# Mutating a nanobody against ribosomal protein uS17

The starting design is a 118-residue nanobody that sits against a set of β-strands on small ribosomal subunit protein uS17 from Lachnospira eligens. All structures here are predicted, and every binding outcome is computed from those models rather than measured.

Target sequence: MEERNLRKTRTGKVISNKMDKTIVVAVQDNVKHPLYNKIVKRTYKLKAHDENNECLIGDVVKVMETRPLSKDKRWRLVEIISRAK

Starting nanobody: QVQLVETGGGLVQAGGSLRLSCATSGFIIRYLNNGWYRQAPGKERELVASISEDGRINYADSVKGRFTISRDNAKNTISLEMNSLKPDDTAVYYCNISGPSFLGINNWGQGTQVTVSS

The two are predicted to dock like this:
């Protein structure tokens, strides 16, 4: 059984790291507009666990779906793909 | 912080070879598009070679068969091996790391001069 098909990943930009061991990550995807039949961009936020508090605002990160760690936190940091300046 | 530093440029006779290297920090380059570009005086910057995030490699027609792009993910370096150099290859060569525009990743090195004399 292949484990990679059981957990979703997302890539996004860290927009908050104020909470201990928690980052807020902005993610963008494309959705089809129901009225105009064209692709529009949608941005939404995820809360992810950052065990070592290593993320800074502006970092681009990969996060992976996990069991709920709190009411709104269902993701964990996998890698920091790019550091902010 | 992020950094891209090109090395390996210089003056070389036509028919010679050079190897350019781009040392990167602040990135995991295997998740991103990696490229070498060049700009001759009075011309626009043009793509020379790229490795996309999915591993596809592309070359400009003018360098195909003479140049080889590679990357070393463990050392976070991007290399360009240039053989059979021609005076028309004279330019400043830049490395680039980029991703989707939403993520804001589009970073360039300062460039290294390559001069090919006849």

Numbering runs sequentially along each chain, without an antibody numbering scheme. In CDR1, binder I28 forms a backbone hydrogen bond with target I81, while binder Y31 hydrogen-bonds to target E79 and binder R30 forms a salt bridge with it. In CDR3, binder F102 lies against target A26, V27, Q28 and T43, and binder L103 and I105 meet target V60.

All mutations are in the binder. Each step is compared with the reference, the best design so far.

## Step 1: F27L + I28V + Y31W

The triple mutant is a better predicted binder and becomes the reference. Binder L27 still touches target S82, and V28 keeps the backbone bond to target I81. W31 retains the hydrogen bond to target E79 and now reaches target K62. Its broader ring may cover the strands better, though no mutation is isolated here.

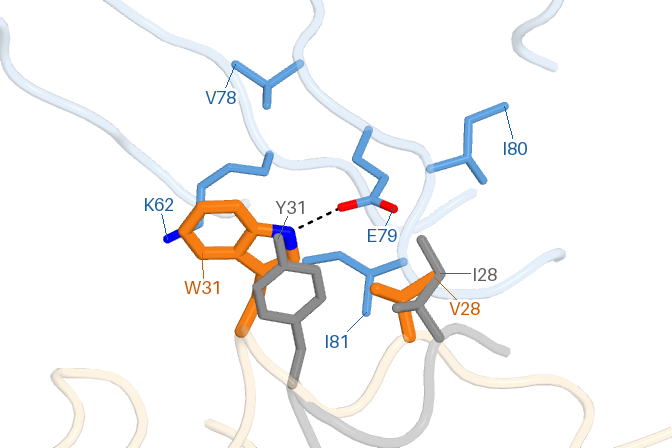
Y31W and I28V near target K62, E79 and I81, with old side chains gray, new ones orange and target residues blue. Each close-up shows one of several predicted models, with close polar atoms joined by dashes; the description keeps to bonds found in a majority of the models.

## Step 2: L27R + L32Y

This pair is predicted to destabilize the complex severely. In the reference, these CDR1 leucines rest on target S82 and I81, respectively. The variant has no reliable placement, so poor tolerance of charge or bulk here is only an inference.

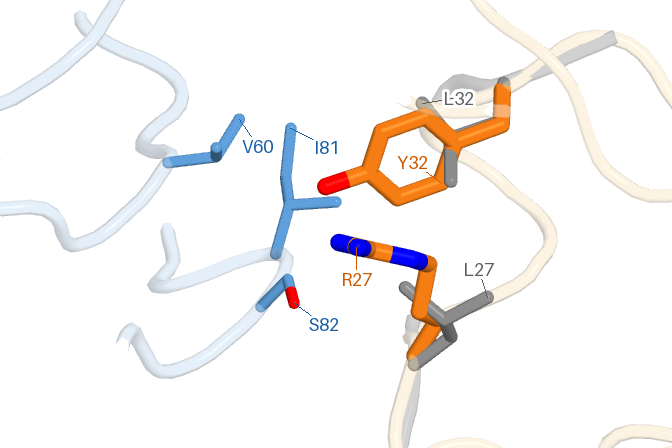
L32Y and L27R laid onto the earlier pose, beside target V60, I81 and S82.

## Step 3: L103Y

Predicted binding is essentially unchanged, and the reference stays. The CDR3 tyrosine keeps leucine's contacts with target T11, G12 and V60 and adds hydrogen bonds to the backbone of target T11 and Q28. Binder F102 loses touch with target V27.

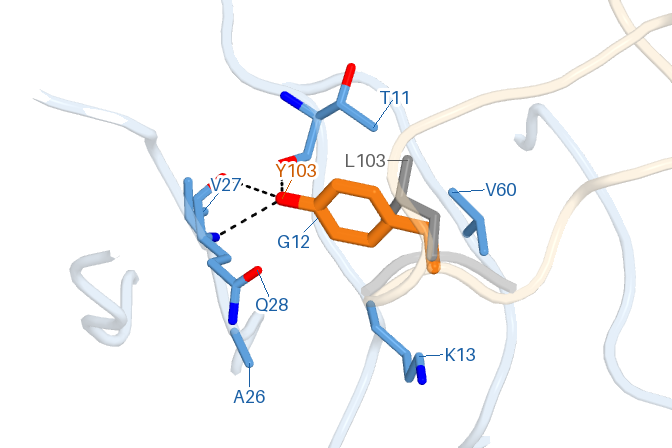
L103Y among target T11, G12, Q28 and V60.

## Step 4: V28T + W31F + N106D

Together these mutations are predicted to diminish binding sharply, and the model cannot settle on a pose. Phenylalanine lacks the donor that W31 offers target E79, threonine brings polarity beside target I81, and aspartate adds charge at a CDR3 position without a consistent contact. Any could contribute.

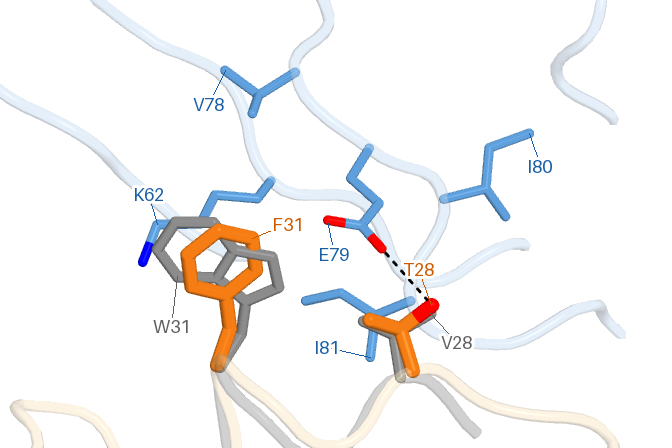
W31F and V28T near target K62, E79 and I81.

## Step 5: R30F + L32I + I105T

This variant is a far poorer predicted binder. It removes the charge facing target E79, reshapes the side chain on target I81 and makes the one on target V60 more polar. With its placement uncertain, these effects cannot be separated.

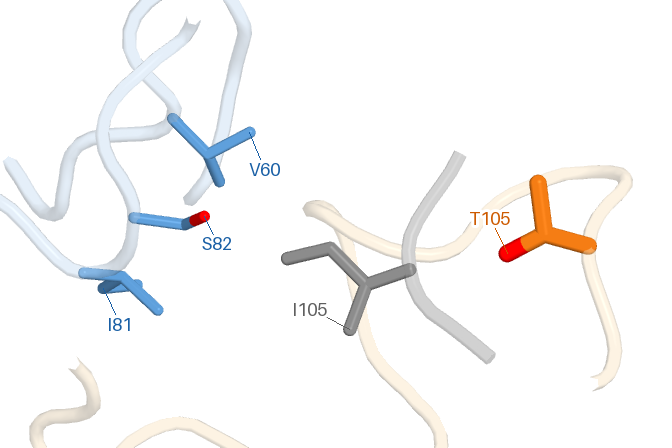
I105T laid onto the earlier pose, near target V60, I81 and S82.

## Step 6: V28M + L32W

The double mutant is predicted to bind much more weakly, with no dependable binding geometry. Both original side chains lie against target I81, and enlarging them together may crowd CDR1.

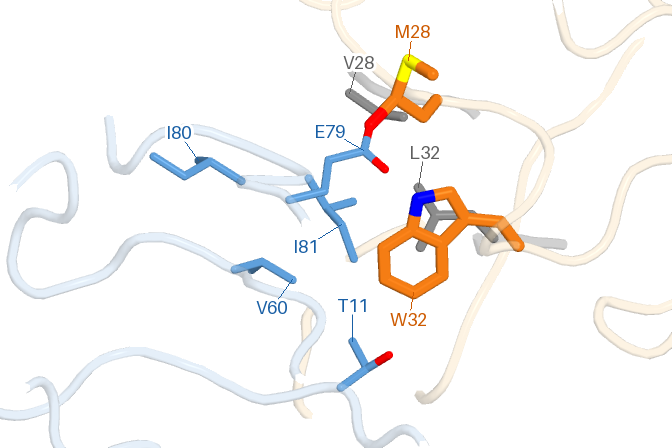
V28M and L32W around target V60, E79 and I81.

## Step 7: G26V + R30Y + L103F

Strong destabilization is predicted for this combination. Binder G26 only grazes target I81 and S82, but valine would restrict the loop's backbone, and R30Y removes the salt bridge. Since position 103 accepts a ring in step 3, the CDR1 mutations are likelier suspects, though the pose is too uncertain to tell.

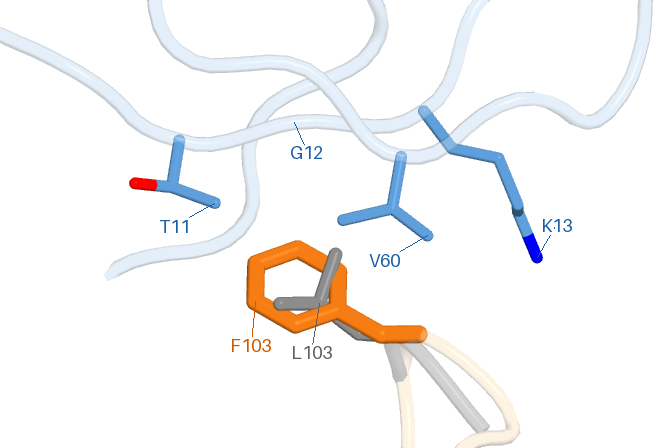
L103F beside target T11, G12, K13 and V60.

## Step 8: L27M + V28L + S101Q

The variant is predicted to bind about as tightly as the reference, which is kept. Binder M27 and L28 preserve their predecessors' contacts, and Q101 turns a glancing approach to target K41 into a hydrogen bond. Binder P100 gains target T11, but L103 and I105 both leave target V60, so gains and losses may cancel.

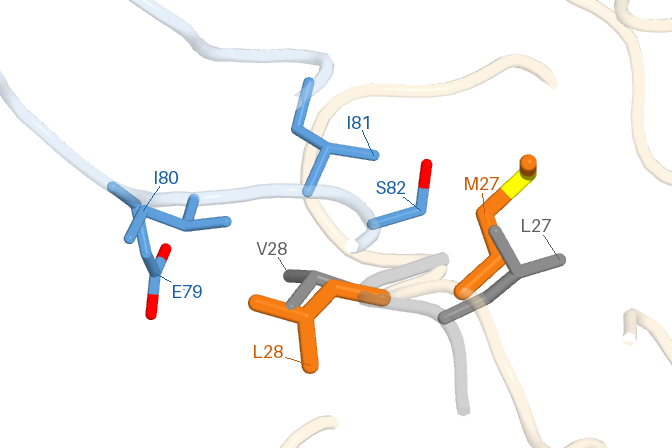
V28L and L27M along target E79, I80, I81 and S82.

## Step 9: I105A

This single mutation is predicted to diminish binding. Isoleucine reaches target V60, whereas alanine makes no lasting contact. New contacts from binder W31 to target V78 and binder L103 to target K13 do not compensate, suggesting that position 105 needs a longer nonpolar side chain.

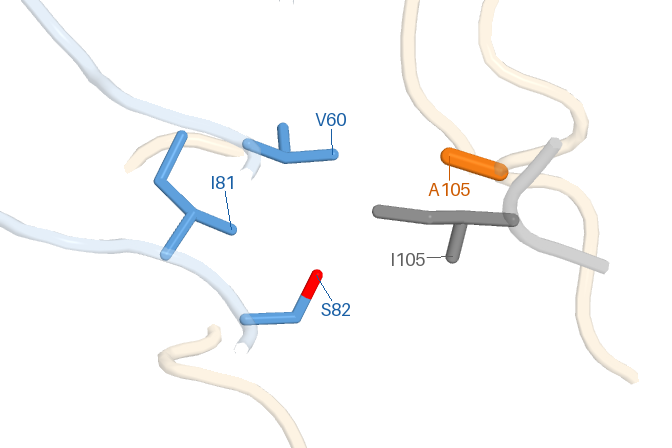
I105A opposite target V60, I81 and S82.

## Step 10: R30T + W31I

The result is a poorer predicted binder. Binder T30 cannot replace the salt bridge, and I31 touches target T11 and I81 but gives up target K62 and the hydrogen bond to E79. Binder L32 also slips off target I81. Leaving the E79 carboxylate without either partner plausibly explains part of the loss.

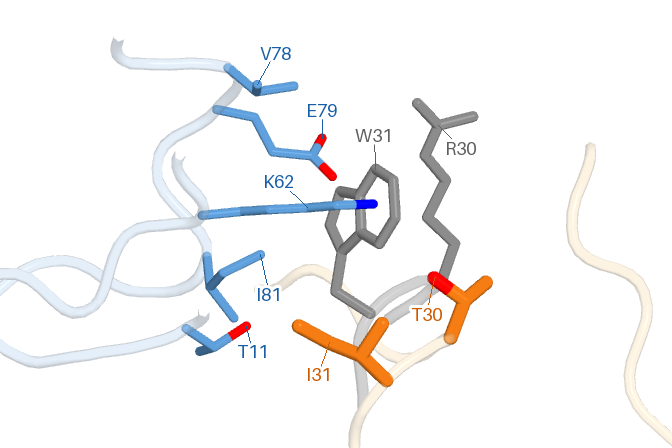
W31I and R30T near target T11, K62, E79 and I81.

## Step 11: L27F + V28S

These two mutations are predicted to destabilize the complex. Binder F27 still meets target S82. S28 keeps the backbone bond but trades nonpolar contact with target E79 and I81 for a hydrogen bond to E79, while binder R30 loses its salt bridge. The hydroxyl may be a poor substitute for that packing.

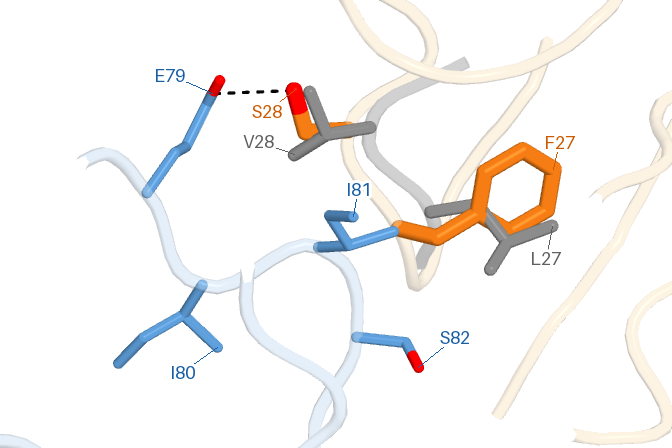
V28S and L27F beside target E79, I81 and S82.

## Step 12: L27R + V28I + R30I

Predicted binding falls steeply, and no trustworthy pose emerges. Isoleucine already fits position 28 in the starting design. Suspicion therefore falls on the new charge beside target S82, as in step 2, or the hydrophobic replacement facing target E79.

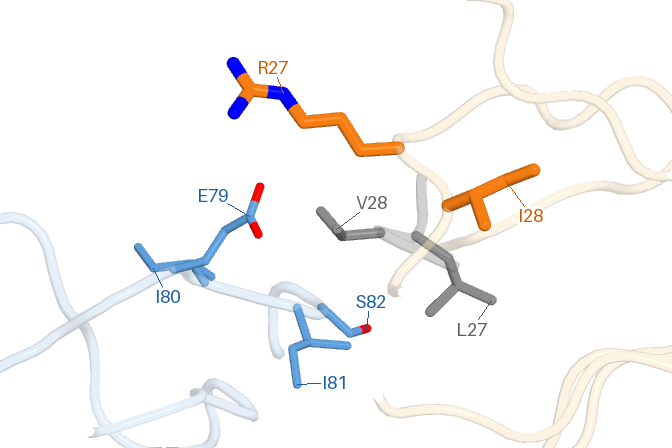
V28I and L27R laid onto the earlier pose, along target E79, I81 and S82.

## Step 13: R30K

The swap leaves predicted binding about level, and arginine is retained. Lysine only brushes target E79, so the salt bridge itself appears dispensable, at least while the positive charge and binder W31 remain.

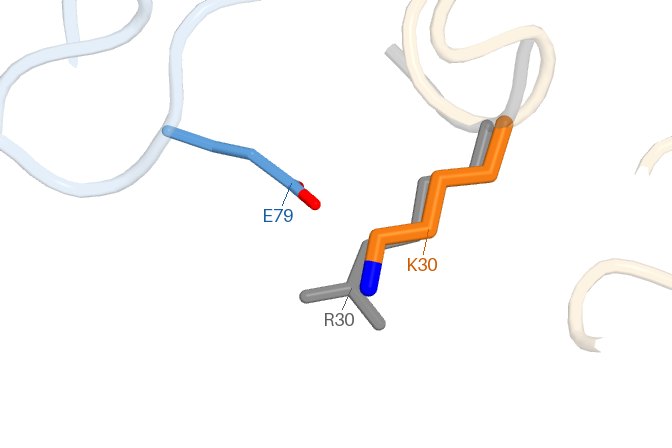
R30K next to target E79.

## Step 14: L32F + F102L

This variant is predicted to bind far more weakly and cannot be placed reliably. In the reference, binder F102 covers target G12, V27 and Q28 and makes a backbone hydrogen bond with K13. Leucine may cover too little of that patch, or F32 may be too bulky against target I81.

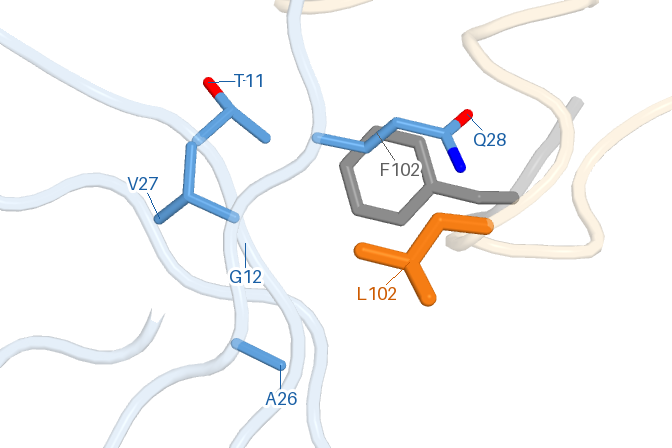
F102L near target G12, A26, V27 and Q28.

## Step 15: L27F + W31F

The pair is predicted to destabilize the complex greatly. Binder F27 only skims target I81 and S82. F31 lies against target K62, E79 and I81 but cannot hydrogen-bond to E79. That missing donor is a plausible cause, although W31F is not tested alone.

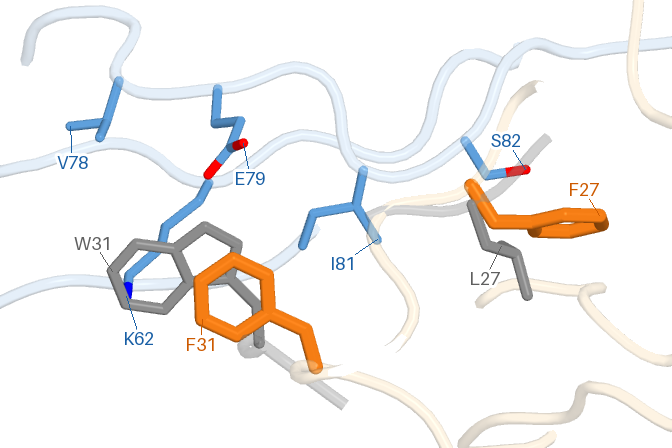
W31F and L27F near target K62, E79, I81 and S82.

## Step 16: V28A + G99A

These mutations are predicted to boost binding, and both pass into the new reference. Binder A28 keeps valine's contacts with target E79 and I81, including the backbone bond. A99 has no persistent target contact, while binder I105 regains target S82. Alanine might steady CDR3 or let CDR1 sit more comfortably, but neither mutation can be credited alone.

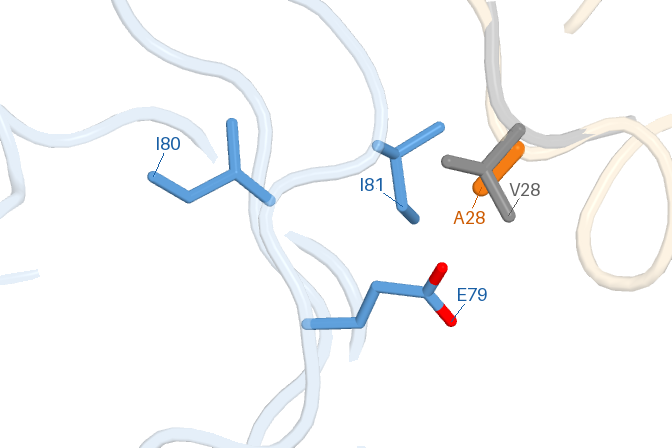
V28A against target E79, I80 and I81.

## Step 17: L103Y

On this reference, the variant is predicted to bind more tightly, and Y103 is carried forward. It keeps leucine's contacts with target T11, G12 and V60 and adds hydrogen bonds to the backbone of target T11 and Q28, while binder F102 loses target V27. These changes match step 3, so they do not explain the different outcome. The benefit may depend on the two new alanines.

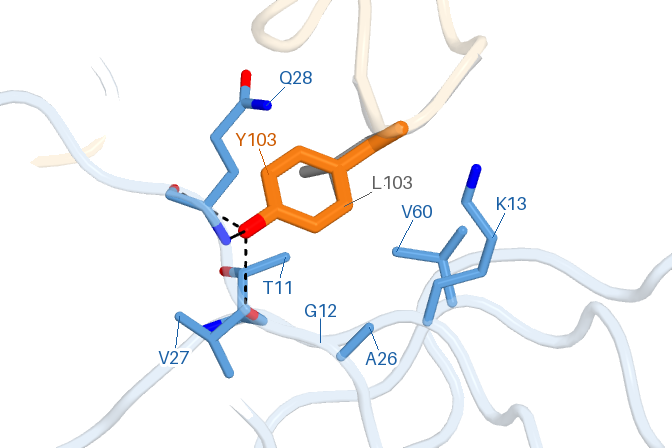
L103Y with target T11, G12, Q28 and V60.

## The final design

The best design overall carries F27L + I28A + Y31W + G99A + L103Y. It is a far better predicted binder than the start, with a confidently modelled interface.

Final nanobody: QVQLVETGGGLVQAGGSLRLSCATSGLAIRWLNNGWYRQAPGKERELVASISEDGRINYADSVKGRFTISRDNAKNTISLEMNSLKPDDTAVYYCNISAPSFYGINNWGQGTQVTVSS

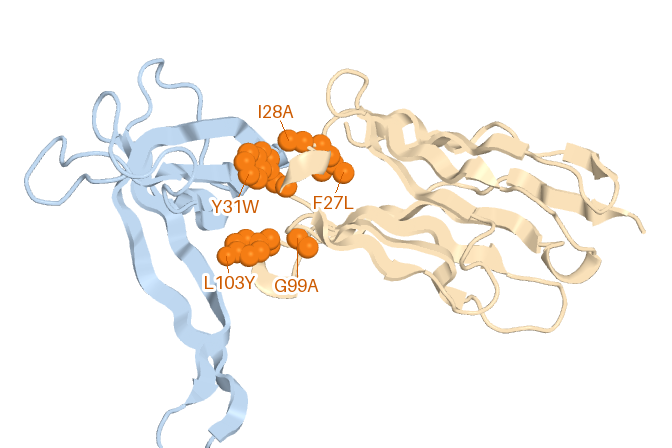
The final complex, with the target pale blue, the binder pale orange and side chains that differ from the start as orange spheres.

## What this target wants from a binder

Along target E79 to S82, the predictions favor a CDR1 that keeps the backbone bond between binder position 28 and target I81. A nonpolar side chain suits that position, and alanine is enough. Position 31 favors an aromatic hydrogen-bond donor such as tryptophan facing target E79. Position 30 accepts arginine or lysine, and leucine suits positions 27 and 32.

In CDR3, the predictions favor keeping F102 over target A26 and Q28, and a nonpolar residue long enough to reach target V60 at position 105. With A28 and A99 present, they favor tyrosine at 103, whose ring covers target surface while its hydroxyl can reach the backbone.

They disfavor shortening I105. Variants that lose the donor at 31 or the charge at 30, replace L32, or put arginine at 27 or a polar residue at 28 are also poorer predicted binders, though each carries several mutations. Extra hydrogen bonds alone do not ensure a predicted gain.